# Shaping a nanobody against a bacterial DUF4440 protein

A surface that mixes oily and charged side chains poses a double problem: a binder must cover the hydrophobic groups while leaving every buried polar group with a partner. This site on a bacterial DUF4440 domain-containing protein is such a surface, with phenylalanines close to aspartates, a glutamate and an arginine.

Target sequence: MDDKSEIVELALAWAEAIVANDAAAIGSYIADEWVIVGPDGATSKTDFLASVASGDLTHDMMRAASEPRVEIYGATAIYTARVVNSGHFRGQAFTANEWTTDVFVRRGAKWQCVLSHATPAVKQDTSDFE

Starting nanobody: QVQLQESGGGLVQAGGSLRLSCAASGSTFTFSAMGWYRQAPGKQRELVAVIIAKYIIYADSVKGRFTISRDNAKNTVYLQMDSLRPEDTAVYYCNAFNFSPTLEEYWGQGTQVTVSS

Here is the predicted structure of the unmutated complex.
Amino acid sequence: MDDKSEIVELALAWAEAIVANDAAAIGSYIADEWVIVGPDGATSKTDFLASVASGDLTHDMMRAASEPRVEIYGATAIYTARVVNSGHFRGQAFTANEWTTDVFVRRGAKWQCVLSHATPAVKQDTSDFE
Amino acid sequence: QVQLQESGGGLVQAGGSLRLSCAASGSTFTFSAMGWYRQAPGKQRELVAVIIAKYIIYADSVKGRFTISRDNAKNTVYLQMDSLRPEDTAVYYCNAFNFSPTLEEYWGQGTQVTVSS
Repeated sequence: MDDKSEIVELALAWAEAIVANDAAAIGSYIADEWVIVGPDGATSKTDFLASVASGDLTHDMMRAASEPRVEIYGATAIYTARVVNSGHFRGQAFTANEWTTDVFVRRGAKWQCVLSHATPAVKQDTSDFE
Repeated sequence: QVQLQESGGGLVQAGGSLRLSCAASGSTFTFSAMGWYRQAPGKQRELVAVIIAKYIIYADSVKGRFTISRDNAKNTVYLQMDSLRPEDTAVYYCNAFNFSPTLEEYWGQGTQVTVSS
């Protein structure tokens, strides 16, 4: 399997772990220094996983809604796709439609995400951010 | 010791706007999440808006009318409320919490918003 195909499969498995709401499984895909950056700033791995573990934040669907773009630069991979998802925060349902970029670094035999960035997509069909 | 203080409530006519502010004191760190809840007379407290992880989440009843924002340098969260309706009348509470090192959740004392017809 080439590196681009490996990154696409890894992104799919990571999304499955998110929809399983399994903090340990999610954590296996991301490096300790990982942050996710959104409209309000950065959230650490520790904070994100704790929100899943507490049950405050859950996801029930997550999928790429565009053809993923993957570029490999030696031991660094950059994955970009439009991602749609849904879930709940403390019982309040939400949906999201976002252009997401994930940066992966190969460490030994394994790729781990070190940075994610999501920006709300401008389409008006579905967005919790309007 | 962390304290949350809301301001900006008051009386406004339907269709009007208000901006709520909530300043946190006694902390030098950025909270993991900040948000707004409200409680109308005889009703349960309900989520209005929250910033958590990369998400900004709104209750369905306020989407498109309310905007939450945050100034981390000032430890302050805002709620811009536009196109106000009488059913938005409630006490609005600021909420903040950290997940680590231990889960700690903080609430403000509340600010009254009254929307007249």

All structures and outcomes here come from computation, not from experiment. Residues are numbered sequentially along each chain, not by an antibody scheme. Every mutation is in the binder, and each trial is built on, and compared with, the best design so far.

## CDR2 and neighbouring CDR1

Trial 1. What do Tyr55→Trp and Ala59→His do? Tyr55 lies among the target's Leu57, His59, Phe94 and Ala96, hydrogen bonding to its His59 and Asn85. Ala59 grazes target Gln92.

Result: Predicted affinity is much lower. Trp55 reaches target Phe48 but loses Ala96 and both hydrogen bonds, while the new histidine still only grazes Gln92. The lost bonds may matter in this setting, though neither mutation can be blamed alone.

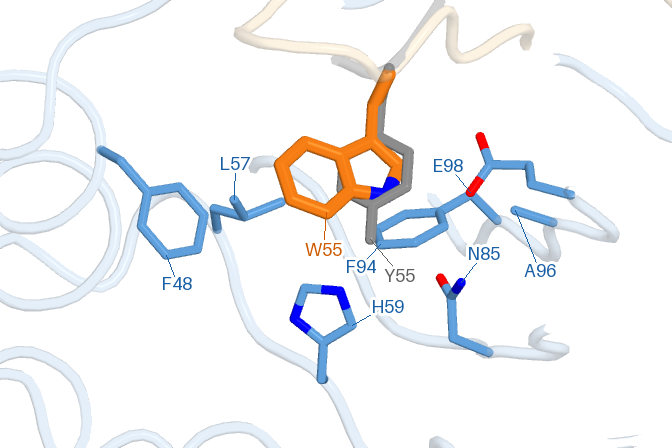
Tyr55→Trp near target Phe48, His59, Asn85 and Phe94, with the old side chain gray, the new one orange and target residues blue. The close-ups each come from a single predicted structure, whose polar contacts are dashed; the text follows the consensus of the predictions, so the two can differ.

Trial 2. How do Ser32→Lys and Ala53→Gly fare? Ser32 hydrogen bonds to target Asp47, and Ala53 rests against target Phe48.

Result: The pair gives far lower predicted affinity. The nanobody docks differently, with Lys32 lacking a steady partner and Gly53 brushing target Glu67. A long lysine or a more flexible CDR2 may disfavor the original fit.

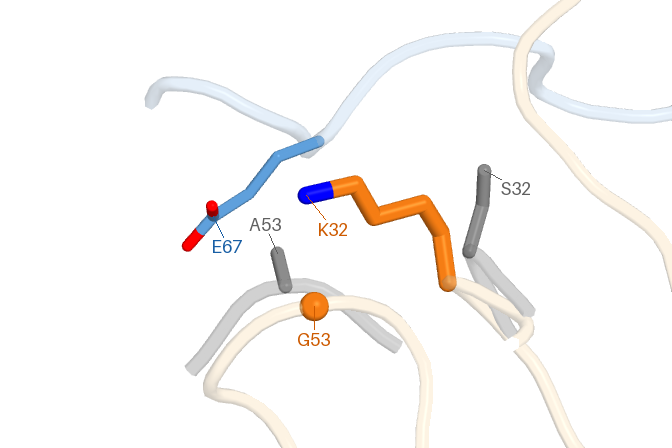
Ser32→Lys and Ala53→Gly with target Glu67, the old binder overlaid on the new pose.

Trial 3. What about Ser32→Tyr and Ala59→Ser, which replace the hydrogen-bond partner of target Asp47 and a light contact with target Gln92?

Result: Predicted affinity is lower. Tyr32 touches the target's Thr43, Asp47 and Ser51, hydrogen bonding to Ser51 instead of Asp47. The wider contact may not repay the lost bond. Ser59 remains peripheral.

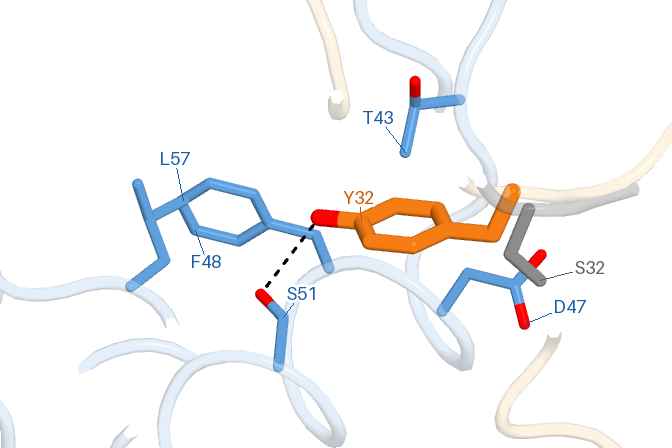
Ser32→Tyr with target Thr43, Asp47 and Ser51.

Trial 4. What follows from Val50→Leu and Ile56→Ser? Val50 sits against target Phe89, while Ile56 has no consistent target contact.

Result: Modelled affinity drops sharply. The binder adopts another orientation, with Leu50 skimming target Leu12 and Ser56 near target Ser5 and Glu9. Leucine may crowd the original site, or serine may alter the loop's shape.

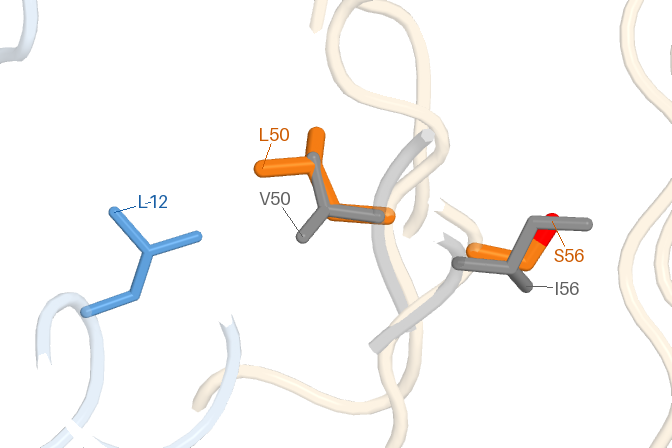
Val50→Leu and Ile56→Ser with target Leu12, the old binder overlaid on the new pose.

Trial 5. How does the interface respond to Ser32→Pro and Tyr58→Ile? The serine bonds to target Asp47, and the tyrosine just reaches target Gln92.

Result: Affinity is predicted to be lower. Pro32 still touches Asp47 but cannot donate a hydrogen bond, and Ile58 has no steady partner. Losing the Asp47 bond is again a plausible contributor.

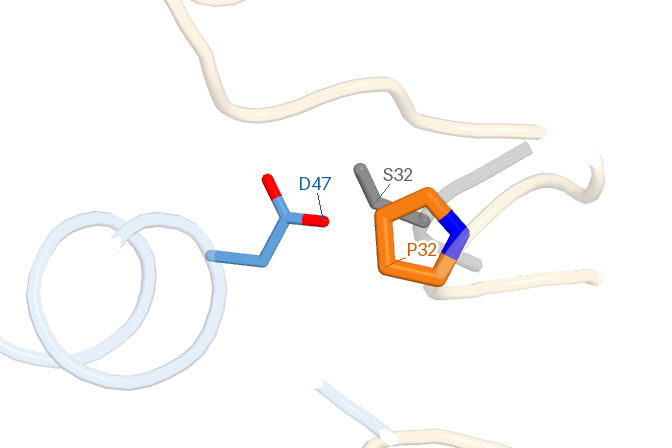
Ser32→Pro beside target Asp47.

## CDR2 and CDR3 around the target's Phe89, Arg90 and Glu98

Trial 6. What happens with Ile56→Gly and Glu105→Leu? Ile56 makes no lasting target contact, while Glu105 forms a salt bridge with target Arg90.

Result: Predicted affinity is far lower. The binder cannot be placed reliably, so its new contacts are unknown. Leucine cannot pair with the arginine's charge, and glycine may loosen CDR2.

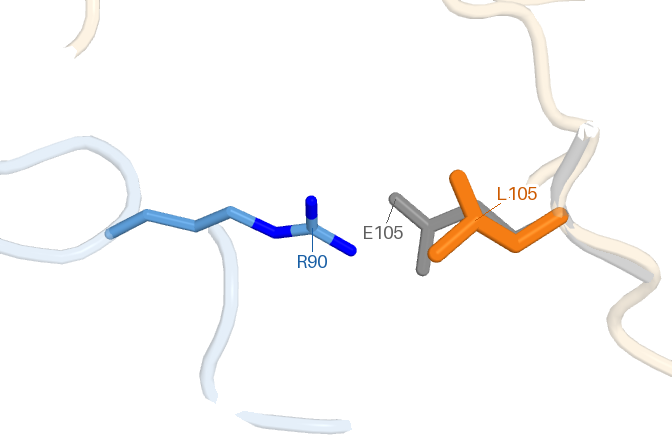
Glu105→Leu with target Arg90, the variant overlaid on the earlier design's pose.

Trial 7. What do Ile52→Phe and Leu103→Tyr bring? Ile52 touches target Phe89, and Leu103 has no regular partner.

Result: Predicted affinity is higher, and both mutations are carried forward. Phe52 keeps Phe89 and adds target Thr43 and Ser51. Tyr103 lies against target Ser54 and Asp56, hydrogen bonding to Asp56 and Arg90. Together the rings probably fill unused space, outweighing the loss of binder Tyr55's bond to target Asn85.

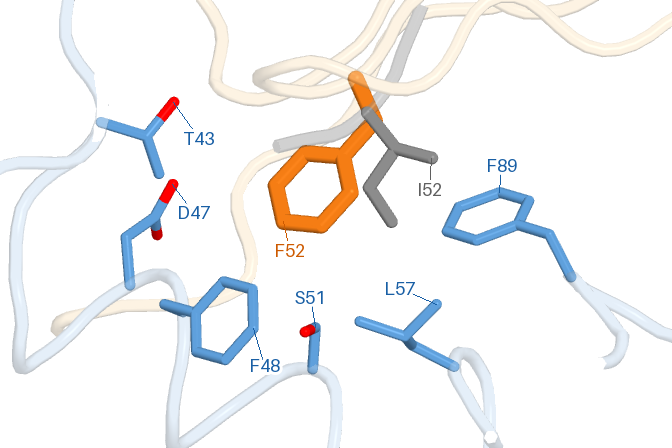
Ile52→Phe among target Thr43, Ser51 and Phe89.

Trial 8. How do Ile51→Val and Lys54→Arg compare? Ile51 touches target Asp40. Lys54 runs along the target's Ile36, Glu98 and Ala118, forming a salt bridge with Glu98.

Result: This variant has lower predicted affinity. Val51 keeps its contact. Arg54 retains Ile36 and the salt bridge but loses the close fit against Glu98 and Ala118, suggesting that shape matters here beyond charge.

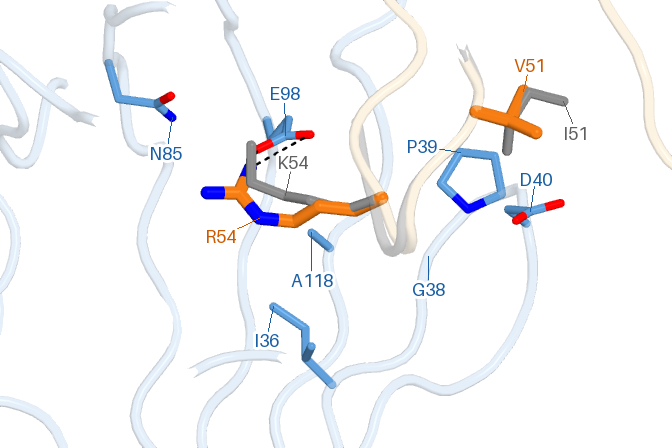
Lys54→Arg and Ile51→Val with target Ile36, Asp40, Glu98 and Ala118.

Trial 9. What is the effect of Ala53→Ser and Phe97→Ile? In the best design so far, Ala53 touches target Thr43, and Phe97 meets target Phe89 and Arg90.

Result: Computed affinity rises, and both mutations are kept. Ser53 adds a hydrogen bond to Thr43. Ile97 retains only Arg90, and binder Asn95 loses its bond to that arginine. The new hydroxyl may explain the gain, but its effect is not isolated.

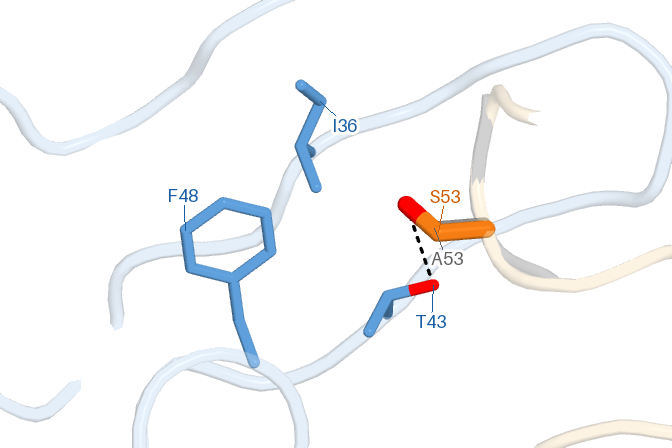
Ala53→Ser with target Ile36, Thr43 and Phe48.

## The binder's aromatic side chains and their neighbours

Trial 10. What comes of Phe52→Gly and Tyr55→Gly? Phe52 spans target Thr43, Ser51 and Phe89. Tyr55 nestles among target Phe48, Leu57, His59 and Phe94, hydrogen bonding to the histidine.

Result: Predicted affinity falls steeply, and no dependable binding arrangement emerges. Removing both rings probably strips away hydrophobic contact while making CDR2 more mobile.

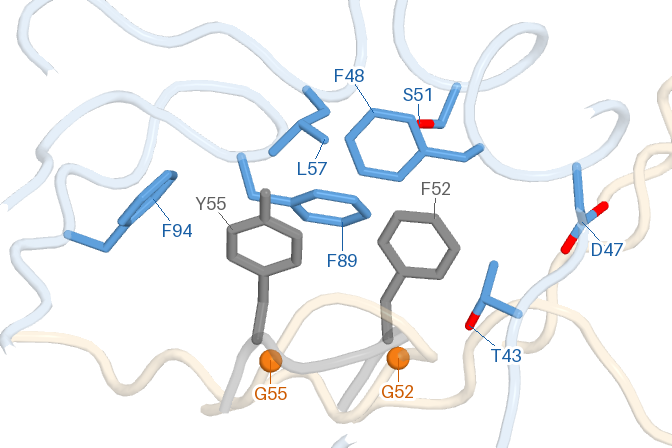
Phe52→Gly and Tyr55→Gly overlaid on the earlier design's pose, with target Phe48, Leu57, Phe89 and Phe94.

Trial 11. What about Ala33→Met and Phe99→Asn? Ala33 brushes target Phe89, while Phe99 covers target Ala50, Ser51, Asp56 and Phe89.

Result: Affinity is predicted to be much lower. Met33 now presses against Phe89, but binder Phe52 loses that contact. Asn99 touches only target Asp47 and Ala50, and binder Ser32 loses its bond to Asp47. The missing ring, crowding by methionine, or both could be responsible.

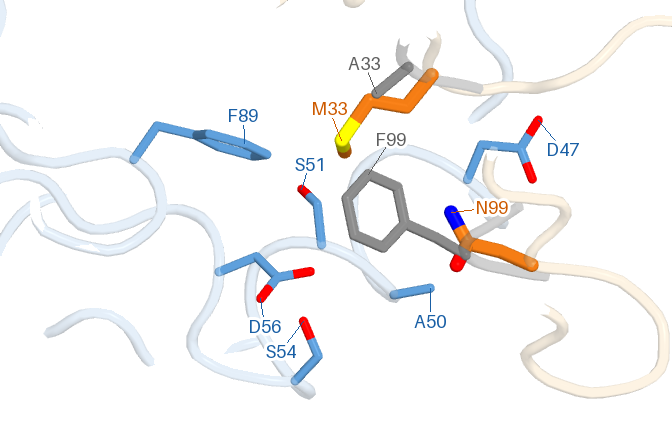
Phe99→Asn and Ala33→Met with target Asp47, Ala50, Asp56 and Phe89.

Trial 12. How do Tyr58→Gln and Glu105→Gly fare? Tyr58 now makes a backbone hydrogen bond to target Gln92, and Glu105 pairs with target Arg90.

Result: The predicted affinity is far lower, and the binder's position is too uncertain to assign contacts. As in trial 6, the glutamate is gone, which points to its salt bridge without ruling out the accompanying mutation.

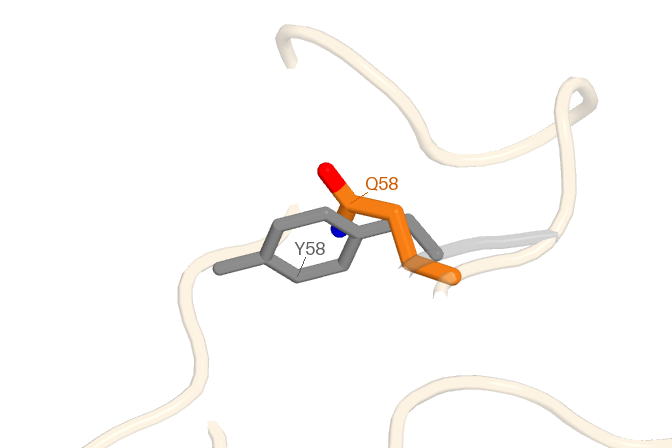
Tyr58→Gln overlaid on the earlier design's pose, with no target residue near enough to draw.

Trial 13. What do Tyr55→Trp and Tyr103→His do together? Tyr55 occupies the hydrophobic patch around target His59 and bonds to that histidine. Tyr103 touches target Ser54 and bonds to target Asp56 and Arg90.

Result: Predicted affinity is about the same, so neither mutation is kept. Trp55 loses the hydrogen bond but adds target Ile36, and His103 keeps only the Asp56 bond. Binder Ser53 gains hydrogen bonds to target Ile36, Asp40 and Gly41, perhaps offsetting the losses. Set beside trial 1, this suggests that tryptophan's effect depends on the surrounding sequence.

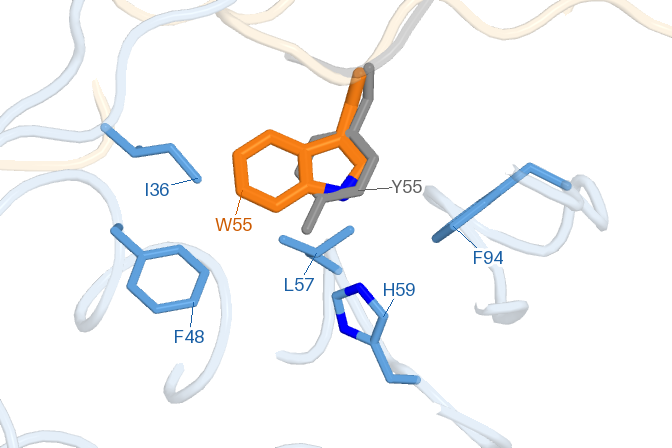
Tyr55→Trp among target Ile36, Phe48, Leu57, His59 and Phe94.

Trial 14. What follows from Phe52→Ile and Lys54→Pro? Phe52 meets target Thr43, Ser51 and Phe89, while Lys54 touches target Ala118 and pairs with target Glu98.

Result: Modelled affinity is essentially unchanged, and the best design so far stands. Ile52 keeps only Phe89. Pro54 gives up the salt bridge but fits against target Ile36 and Ala118, and binder Leu47 regains contact with Phe89. These nonpolar contacts, or a stiffer loop, may compensate.

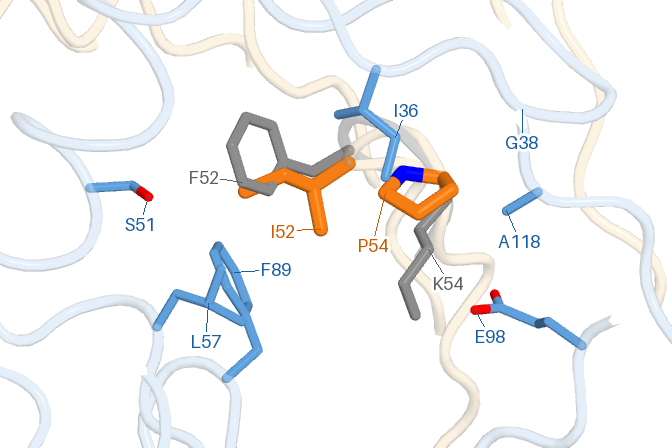
Lys54→Pro and Phe52→Ile with target Ile36, Phe89, Glu98 and Ala118.

## Contacts with the target's Asp40, Phe89 and Gln92

Trial 15. How does the design respond to Ile51→Tyr and Ala59→His? Ile51 lies against target Asp40, and Ala59 just reaches target Gln92.

Result: Predicted affinity stays roughly level, and the mutations are not adopted. Both new residues keep their predecessors' contacts, although binder Phe52 loses target Thr43 and binder Ile56 loses target Pro39. The mutated positions appear to have room for larger side chains.

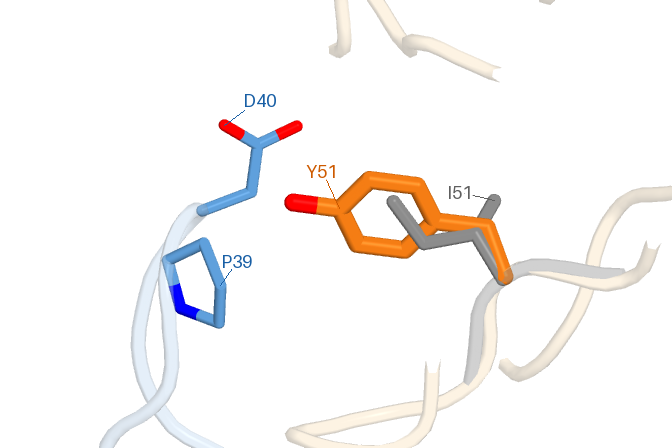
Ile51→Tyr beside target Pro39 and Asp40.

Trial 16. What happens with Phe52→Tyr and Glu105→Tyr? The phenylalanine contacts target Thr43, Ser51 and Phe89, and the glutamate pairs with target Arg90.

Result: Computed affinity is much lower. The nanobody settles differently, with Tyr52 against target Pro120 and Tyr105 lacking a steady partner. The lost salt bridge is again a likely factor, though the hydroxyl at position 52 might also fit poorly.

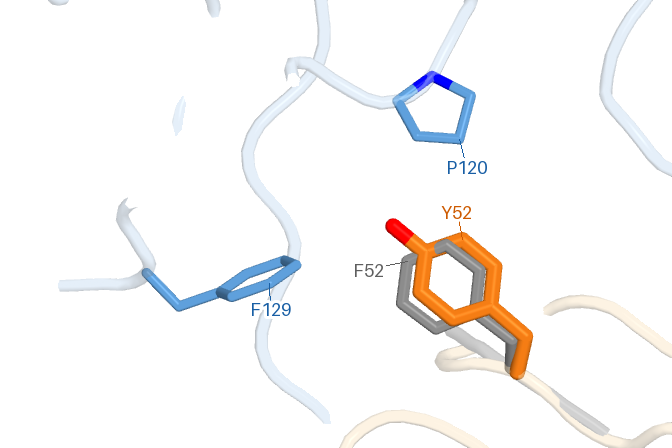
Phe52→Tyr with target Pro120 and Phe129, the old binder overlaid on the new pose.

Trial 17. What about Phe52→Pro and Tyr58→Asn? Phe52 bridges target Thr43, Ser51 and Phe89, while Tyr58 bonds through its backbone to target Gln92.

Result: A large fall in affinity is predicted. The binder shifts, leaving Pro52 with only Phe89 and bringing Asn58 to target Pro120. Binder Ser32 and Ser53 lose their bonds to target Asp47 and Thr43, respectively. Proline may distort CDR2, or the Tyr58 ring may help support it.

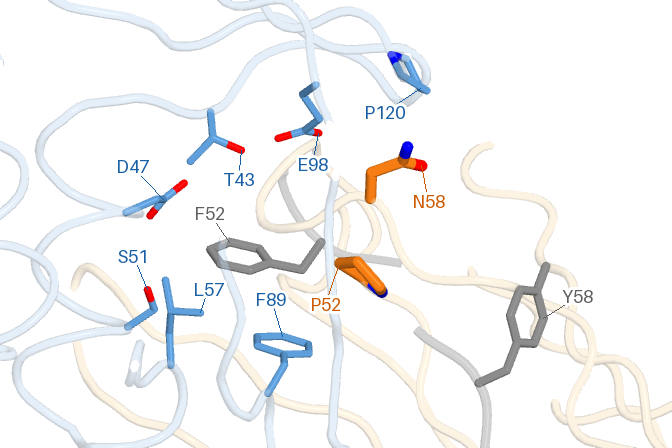
Phe52→Pro and Tyr58→Asn with target Thr43, Asp47, Phe89 and Pro120.

Trial 18. What is the effect of Tyr58→Thr and Phe99→Asn? Tyr58 has its backbone bond to target Gln92, and Phe99 covers target Ala50, Ser51, Asp56 and Phe89.

Result: Predicted affinity is lower. Thr58 only grazes Gln92. Asn99 touches target Asp47 and Ala50 and bonds to the Asp47 backbone, while binder Ser100 loses its own backbone bond to that aspartate. As in trial 11, a small amide seems a poor substitute for the broad ring, though position 58 may contribute.

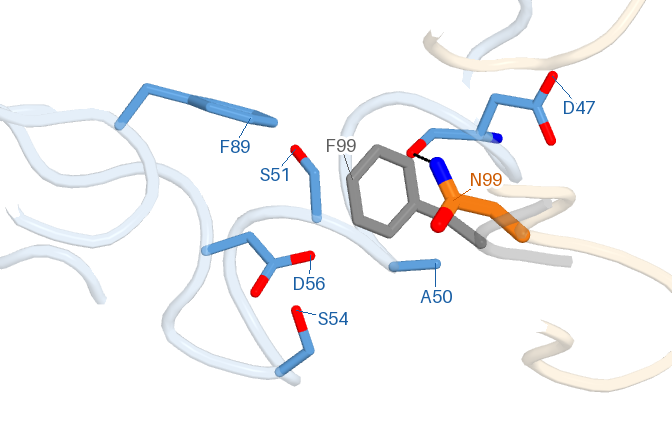
Phe99→Asn with target Asp47, Ala50, Ser51, Asp56 and Phe89.

## The whole interface

The best design overall comes from trial 9. It carries Ile52→Phe, Ala53→Ser, Phe97→Ile and Leu103→Tyr. Its predicted affinity is much higher than the starting nanobody's, and its interface is modelled with confidence.

Final nanobody: QVQLQESGGGLVQAGGSLRLSCAASGSTFTFSAMGWYRQAPGKQRELVAVIFSKYIIYADSVKGRFTISRDNAKNTVYLQMDSLRPEDTAVYYCNAINFSPTYEEYWGQGTQVTVSS

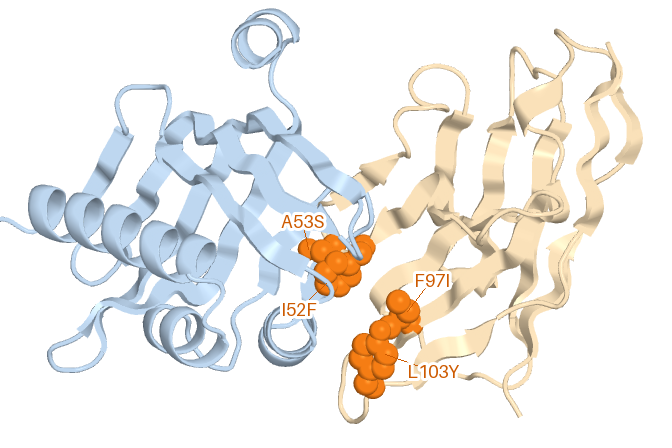
The final complex, with the target pale blue, the binder pale orange and side chains that differ from the start as orange spheres.

## What this target wants from a binder

The predictions favor hydrophobic cover for the target's phenylalanines. Binder Val50, Phe52, Ile57 and Phe99 surround target Phe89, while an aromatic residue at binder position 55 meets target Phe48, Leu57, His59 and Phe94.

Around this core, they favor matched polar groups: small hydroxyl side chains at binder positions 32 and 53 for target Asp47 and Thr43, a hydrogen-bonding ring at 103 for target Asp56, and glutamate at 105 for target Arg90. Every variant lacking that glutamate has far lower predicted affinity. Binder positions 51 and 59 appear more permissive, and at 54 a snug fit against target Ala118 may count for more than charge.

The predictions argue against glycine substitutions in CDR2, proline or tyrosine at binder position 52, asparagine at 99, and replacing binder Ser32, Tyr58 or Glu105. Because every trial changes two residues together, these preferences for individual positions remain inferences.